A minibinder for an ArnR1-like winged helix-turn-helix protein

Let's begin with a tryptophan. It sits on a helix near the end of our target's chain, and side chains from two binder helices gather around it. The target is an ArnR1-like winged helix-turn-helix domain-containing protein from Thermoplasmata, and the binder is an 89-residue minibinder.

Here is the target: MADHHVMEKPDLYVVSRLLDRLWRQNGPMLKTRLQVASNINYDVFKKYLVWMTEHGLVRIEDSDDGHERVVLTQKGEQAYAKLINWINEVIHNRAPT

And here is the starting design: NLAKKLAKAVKNNVKEAKDLKKEIIAGGLSTKKIDKIIKQLKDVRNKFKKLAKSKSKKKAKGIQEGGDKAYSILEDLFVLILEVQDALN

Folding the sequences together gives this model.
Amino acid sequence: MADHHVMEKPDLYVVSRLLDRLWRQNGPMLKTRLQVASNINYDVFKKYLVWMTEHGLVRIEDSDDGHERVVLTQKGEQAYAKLINWINEVIHNRAPT
Amino acid sequence: NLAKKLAKAVKNNVKEAKDLKKEIIAGGLSTKKIDKIIKQLKDVRNKFKKLAKSKSKKKAKGIQEGGDKAYSILEDLFVLILEVQDALN
Repeated sequence: MADHHVMEKPDLYVVSRLLDRLWRQNGPMLKTRLQVASNINYDVFKKYLVWMTEHGLVRIEDSDDGHERVVLTQKGEQAYAKLINWINEVIHNRAPT
Repeated sequence: NLAKKLAKAVKNNVKEAKDLKKEIIAGGLSTKKIDKIIKQLKDVRNKFKKLAKSKSKKKAKGIQEGGDKAYSILEDLFVLILEVQDALN
């Protein structure tokens, strides 16, 4: 199988929410705190974190205290700015069901 | 008028896709994916422009269908943006 990750096409709301929490933190964020702050199921959270790391939107810092921290990259900041604009202009204005 | 707002927003998405195409060309990458996305965005923009002038009972349904399509195209565009950045780094 050539599939080395489980997600090919992300839900833009989920990606934007994760990036938003990191952007507001403006610094390394405990992995567990990010998951709680995003209000996302742990299994879903793991999939998105792997995908976002593989695409360079975030990186994982392993510290001496044994806790993983998530850091927003420059690429991730640029992606966040674009997604927030799309969500405000297109996604929120569509007629949802 | 929601259809008019969506037409304007998708018009901006067309511009963004065309700007990305310039980067793709400058980097010597294939334009096949971005050309498809631009066509899809233009088609959705035109659908919203028609809906903005419509008095049909089906206007709300048309807006929903167009919005769902725009969302799907933007997911594809987002992935392509990331792929282009990875290819050109």

That tryptophan is the target's Trp86. Binder helix 3 runs past it, along a nonpolar surface bordered by the target's Lys9, Lys75, Lys82 and Arg94, while helix 1 adds a smaller patch of contact. Every mutation is in the binder, and each trial is compared with the parent sequence, meaning the best design at that point. All the structures and outcomes we discuss come from prediction, and none has been measured.

1. We start with Asp68→Tyr + Tyr71→Trp, and predicted binding is about the same. On helix 3, Asp68 gives up a salt bridge to the target's Arg94, and the tyrosine replacing it finds no lasting partner. Trp71 keeps the target's Leu12 and Tyr13 and reaches Trp86, Ile87 and Val90, but leaves Ile91 and Arg94 and loses the hydrogen bonds to Asp11 and the Leu12 backbone. New nonpolar contact may offset the lost polar bonds. The parent sequence stays.

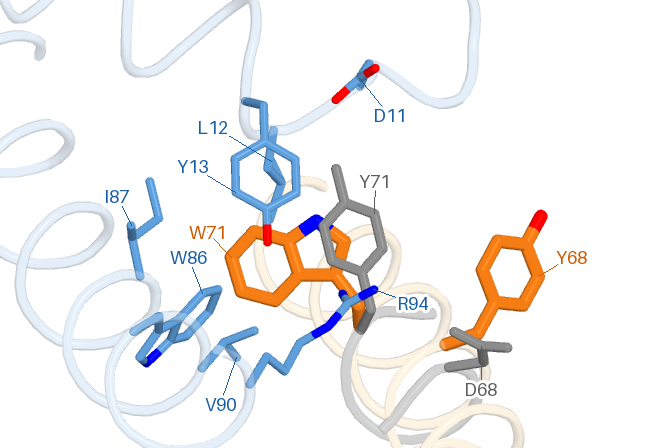
Asp68→Tyr + Tyr71→Trp, with old side chains in gray, new ones in orange, and target residues including Asp11, Leu12, Trp86 and Arg94 in blue. Dashes in these pictures mark polar contacts in a single prediction; some don't hold up in repeat predictions, and the text doesn't count them.

2. Phe78→Leu + Asp86→Glu is computed to be strongly unfavorable. In the parent sequence, Phe78 projects from helix 3 into a pocket formed by the target's Leu12, Val15, Trp51, Ala79, Leu83 and Trp86, while binder Asp86 pairs with target Lys75. The mutant cannot be placed reliably, so we have no new contacts to read. Leucine may underfill the pocket, though we cannot separate the two mutations.

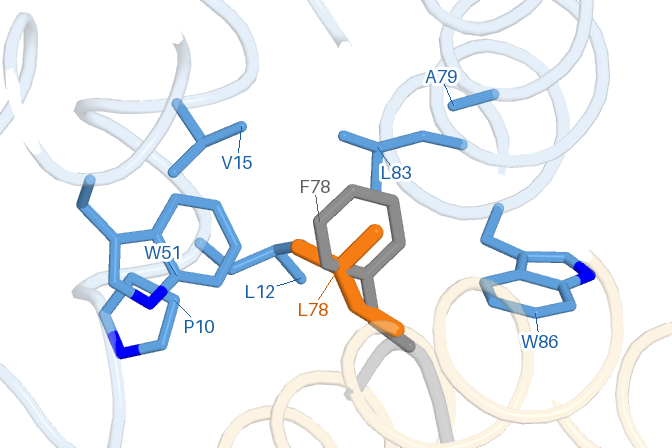
Phe78→Leu among the target's Leu12, Val15, Trp51, Ala79, Leu83 and Trp86.

3. With Phe78→Tyr alone, predicted binding is weaker. The ring keeps most of its neighbors and gains a hydrogen bond to the backbone of target Ala79, but it loses target Val15. Burying a hydroxyl means stripping away its water, and in so oily a pocket the new bond probably fails to repay that cost.

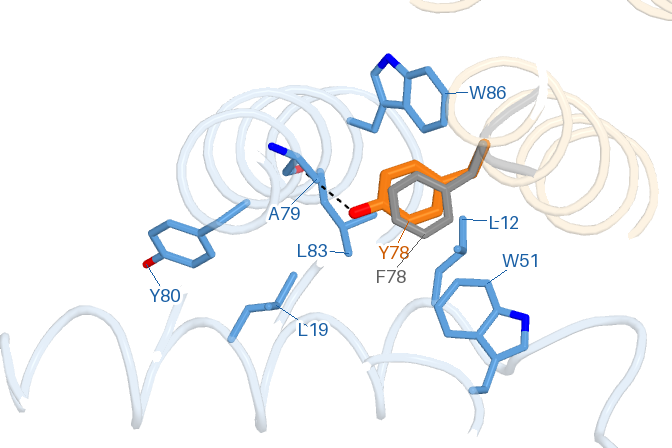
Phe78→Tyr with the target's Leu12, Trp51, Ala79, Leu83 and Trp86.

4. On helix 1, Asn13→Asp is computed to be unfavorable. Both side chains only graze the target's Trp86 and Val90, so the contacts don't explain the result. One possibility is that a negative charge is costly beside this nonpolar surface.

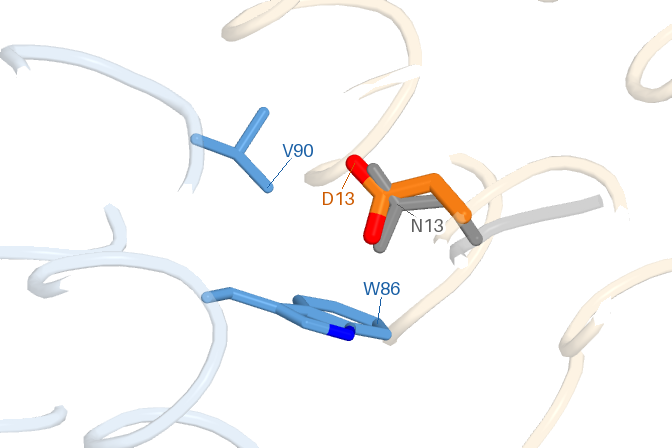
Asn13→Asp beside the target's Trp86 and Val90.

5. Next is Asn13→Gln + Glu16→Leu, and predicted binding is much weaker. Glu16, also on helix 1, ordinarily forms a salt bridge with the target's Lys82 and a hydrogen bond with its Trp86. Leucine can do neither, which is a plausible cause. But the mutant yields no trustworthy complex, and the glutamine may contribute too.

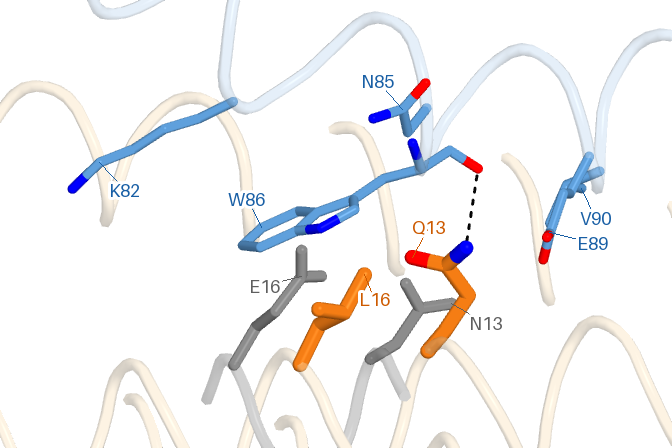
Asn13→Gln + Glu16→Leu near the target's Lys82, Trp86, Glu89 and Val90.

6. Glu16→Met + Ser72→Tyr is computed to be highly unfavorable. Methionine removes the same carboxylate, while on helix 3 a bulky ring replaces a small serine that hydrogen-bonds to target Lys9. Again the binder's placement is uncertain. Both trials that replace Glu16 fare badly, which suggests its polar contacts matter, although neither tests it alone.

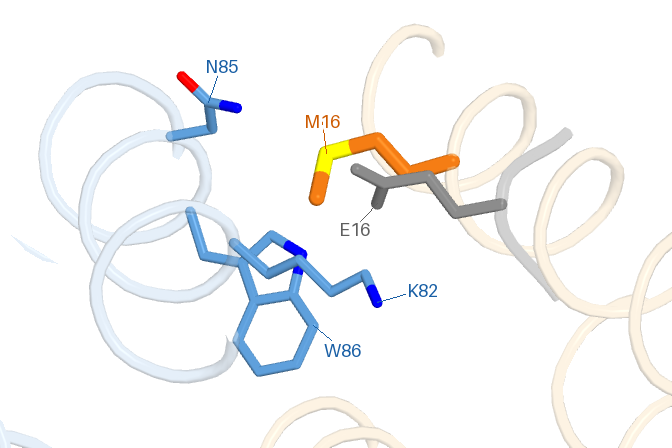
Glu16→Met with the target's Lys82, Asn85 and Trp86.

7. For Ile81→Asn, predicted binding is weaker. Either residue lies against the target's Lys82 and Trp86 from helix 3, but with asparagine there, binder Glu16 loses its bonds to that same pair. Binder Glu75 gains a hydrogen bond to the backbone of target Leu12, evidently without making up the difference. Isoleucine may help hold the lysine and tryptophan where Glu16 can reach them.

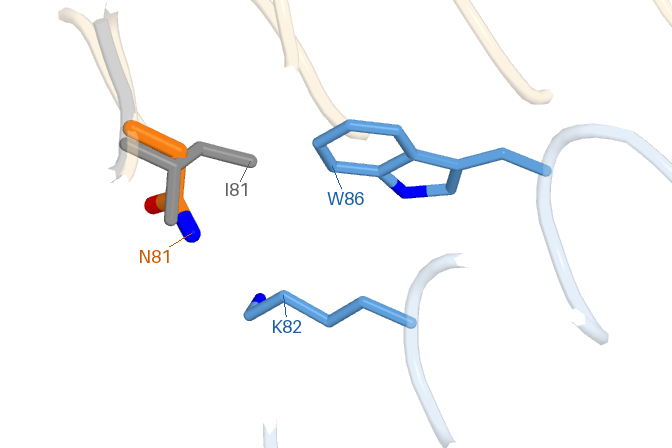
Ile81→Asn next to the target's Lys82 and Trp86.

8. Now take Leu74→His + Leu77→Ala, which is computed to be very unfavorable. These leucines in the middle of helix 3 both cover target Trp86, and Leu74 also meets target Val90. No dependable binding arrangement emerges for the mutant. Making one side chain polar and the other short probably disrupts the cover over the tryptophan, though their shares are unknown.

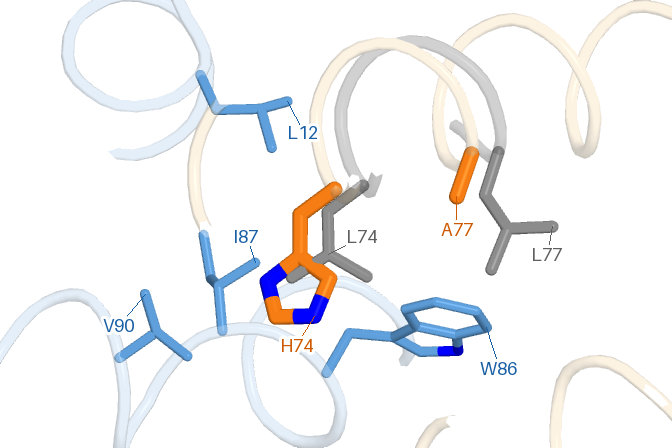
Leu74→His + Leu77→Ala with the target's Leu12, Trp86, Ile87 and Val90.

9. With Leu2→Thr + Gly67→Leu, predicted binding is stronger. At the start of helix 1, threonine retains only a trace of the leucine's contact with target Asn93. On helix 3, Gly67 hardly reaches target Arg94, whereas Leu67 settles against the target's Val90, Asn93 and Arg94. Filling that space is a likely explanation, and leucine also suits a helix better than glycine, but neither mutation is tested alone. Both go into the new parent sequence.

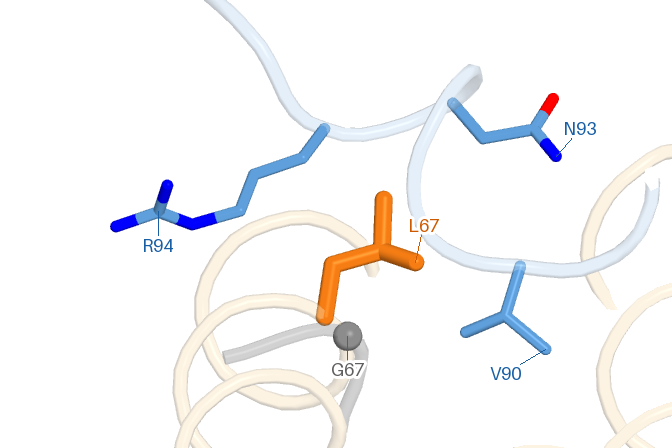
Gly67→Leu with the target's Val90, Asn93 and Arg94.

10. Leu77→Lys makes predicted binding far weaker. The lysine still touches target Trp86, and the only contact lost is between binder Leu6 and target Asn93, which hardly accounts for so large an effect. Presumably a flexible, charged side chain is a poor substitute for leucine against this part of the ring.

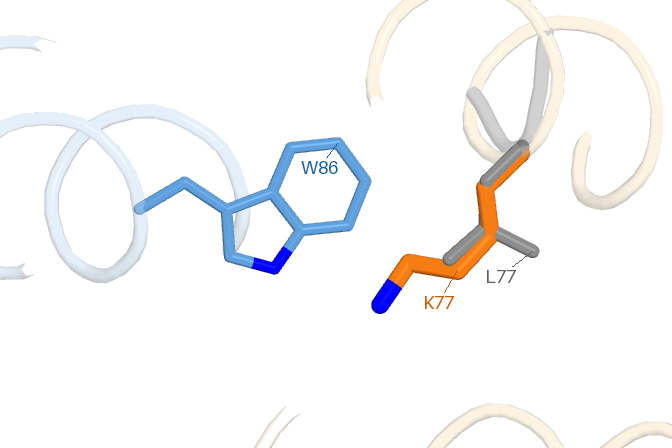
Leu77→Lys beside the target's Trp86.

11. Thr2→Leu + Leu80→Thr is computed to be favorable. The restored Leu2 rests against target Asn93 again, while position 80, on helix 3, has no consistent target contact before or after. Elsewhere, binder Gln64 gains a hydrogen bond to the backbone of target Asn93 and contact with target Arg94, and binder Tyr71 loses a hydrogen bond to the backbone of target Tyr13. The benefit could come from the leucine, an indirect effect of the threonine, or both. We carry both forward.

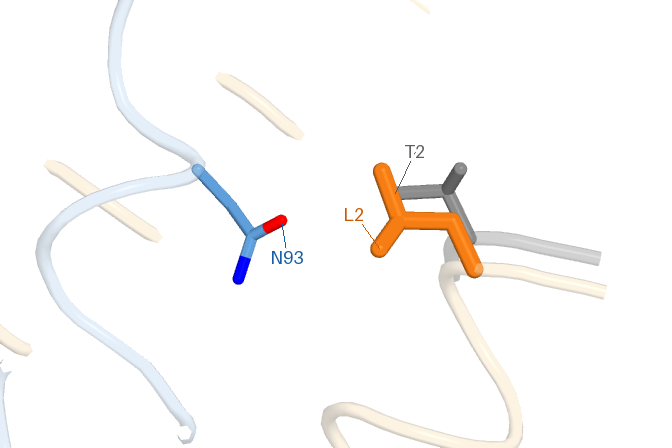
Thr2→Leu beside the target's Asn93.

12. For Tyr71→Met + Leu82→Phe, predicted binding is much weaker. Methionine keeps the target's Leu12 and Tyr13 but loses the tyrosine's hydrogen bonds and its reach to Ile91 and Arg94. Near the end of helix 3, Phe82 gains target Ala79 but gives up the target's Trp51 and His55 and a backbone hydrogen bond to Lys75. Binder Gln64 also lets go of the target, and Leu67 leaves target Asn93. Both ends of the interface seem to loosen, and either mutation could be responsible.

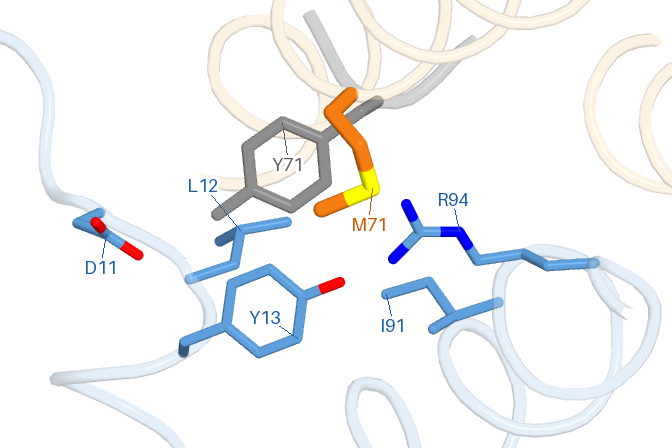
Tyr71→Met among the target's Asp11, Leu12, Tyr13, Ile91 and Arg94.

13. Ile81→Thr + Gln85→Leu is computed to be strongly unfavorable. Position 85, at the end of helix 3, touches target Lys75 either way, but Thr81 loses target Trp86 and keeps only Lys82. Binder Glu16 loses its salt bridge and Gln64 its contacts, although Tyr71 picks up target Val90. This echoes trial 7 and suggests position 81 needs nonpolar bulk, though Leu85 may share the blame.

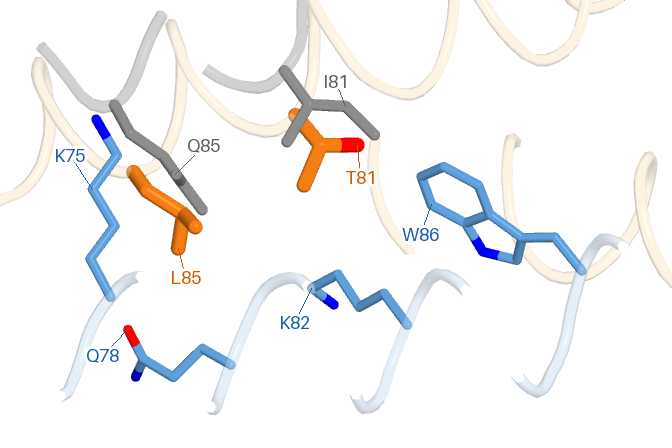
Ile81→Thr + Gln85→Leu with the target's Lys75, Gln78, Lys82 and Trp86.

14. With Glu75→Gln, predicted binding is stronger. This helix 3 residue stays against the target's Lys9 and Leu12, but trades its salt bridge with Lys9 for hydrogen bonds to the backbone of Lys9 and Pro10. An amide can donate hydrogen bonds where a carboxylate cannot, which probably suits this target loop. Binder Asp76 still offers the lysine a negative partner. Gln75 joins the parent sequence.

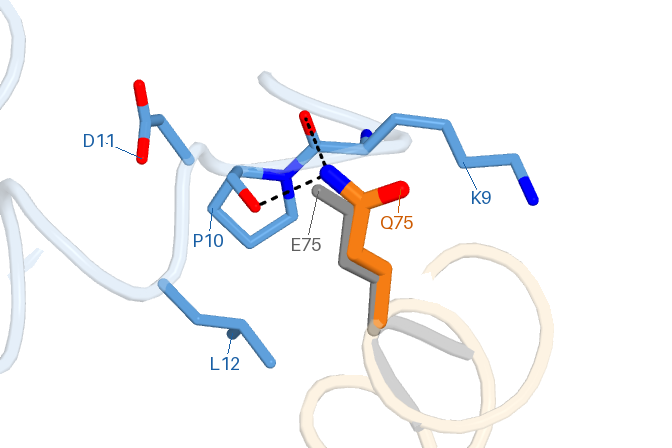
Glu75→Gln alongside the target's Lys9, Pro10, Asp11 and Leu12.

15. Leu74→Val is computed to be highly unfavorable. In the current parent sequence, Leu74 spans the target's Trp86, Val90 and Ile91, and valine reaches only Trp86. Binder Gln64 loses its hold on the target's Asn93 and Arg94, and binder Ser72 loses a backbone hydrogen bond to target Lys9. Being nonpolar is apparently not enough here without leucine's reach.

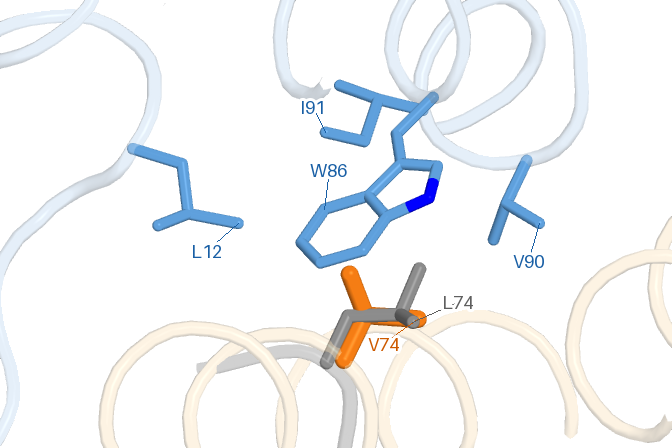
Leu74→Val with the target's Leu12, Trp86, Val90 and Ile91.

16. After Leu74→Lys, predicted binding is far weaker. Lysine likewise keeps only target Trp86. The same Gln64 contacts disappear, and binder Ala9 parts from target Glu89. Lysine has length but carries a charge, so together with valine it suggests that this position needs both size and nonpolar character. The parent sequence stays.

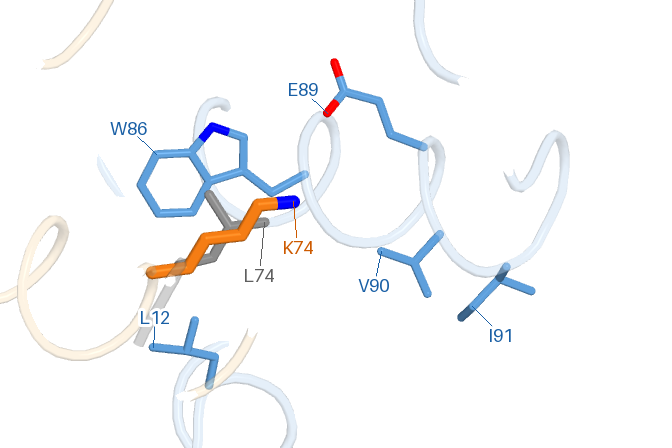
Leu74→Lys with the target's Leu12, Trp86, Glu89, Val90 and Ile91.

The best design overall is the one from trial 14: NLAKKLAKAVKNNVKEAKDLKKEIIAGGLSTKKIDKIIKQLKDVRNKFKKLAKSKSKKKAKGIQEGLDKAYSILQDLFVTILEVQDALN

It differs from the start by Gly67→Leu + Glu75→Gln + Leu80→Thr, since position 2 has returned to leucine. Its predicted binding is much stronger than the starting design's, and its interface is modelled with confidence.

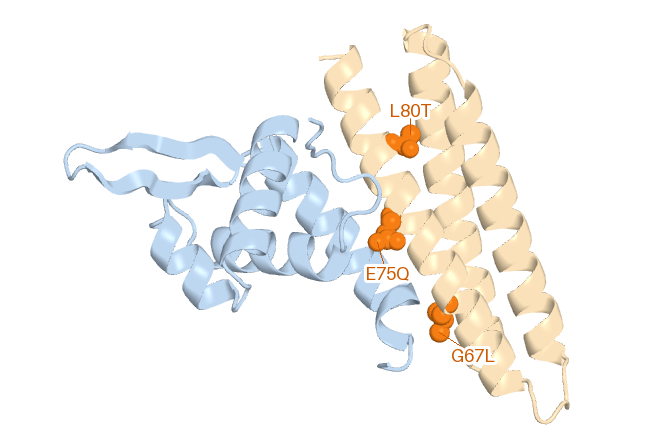
The whole final complex, with the target in pale blue, the binder in pale orange, and the side chains that differ from the start as orange spheres.

So what does this target want? The predictions favor a nonpolar stripe along binder helix 3. Phe78 fills the pocket between the target's Trp51 and Trp86, and Leu74, Leu77 and Ile81 surround Trp86. In the best design, Leu67 extends the stripe toward target Val90, Leu82 extends it toward target His55, and Tyr71 combines an aromatic surface with hydrogen bonds, though these three are tested only in paired mutations.

Around that core, the predictions favor polar groups matched to their partners, most clearly an amide at binder position 75 for the backbone of the target's loop. The best design also keeps the acids Glu16, Asp68, Asp76 and Asp86 opposite the target's Lys82, Arg94, Lys9 and Lys75, respectively, though their individual worth is untested. On the binder, the changes to avoid are a hydroxyl on the ring at 78, a shorter side chain at 74, lysine at 74 or 77, a small polar residue at 81, aspartate at 13, and probably the loss of Glu16.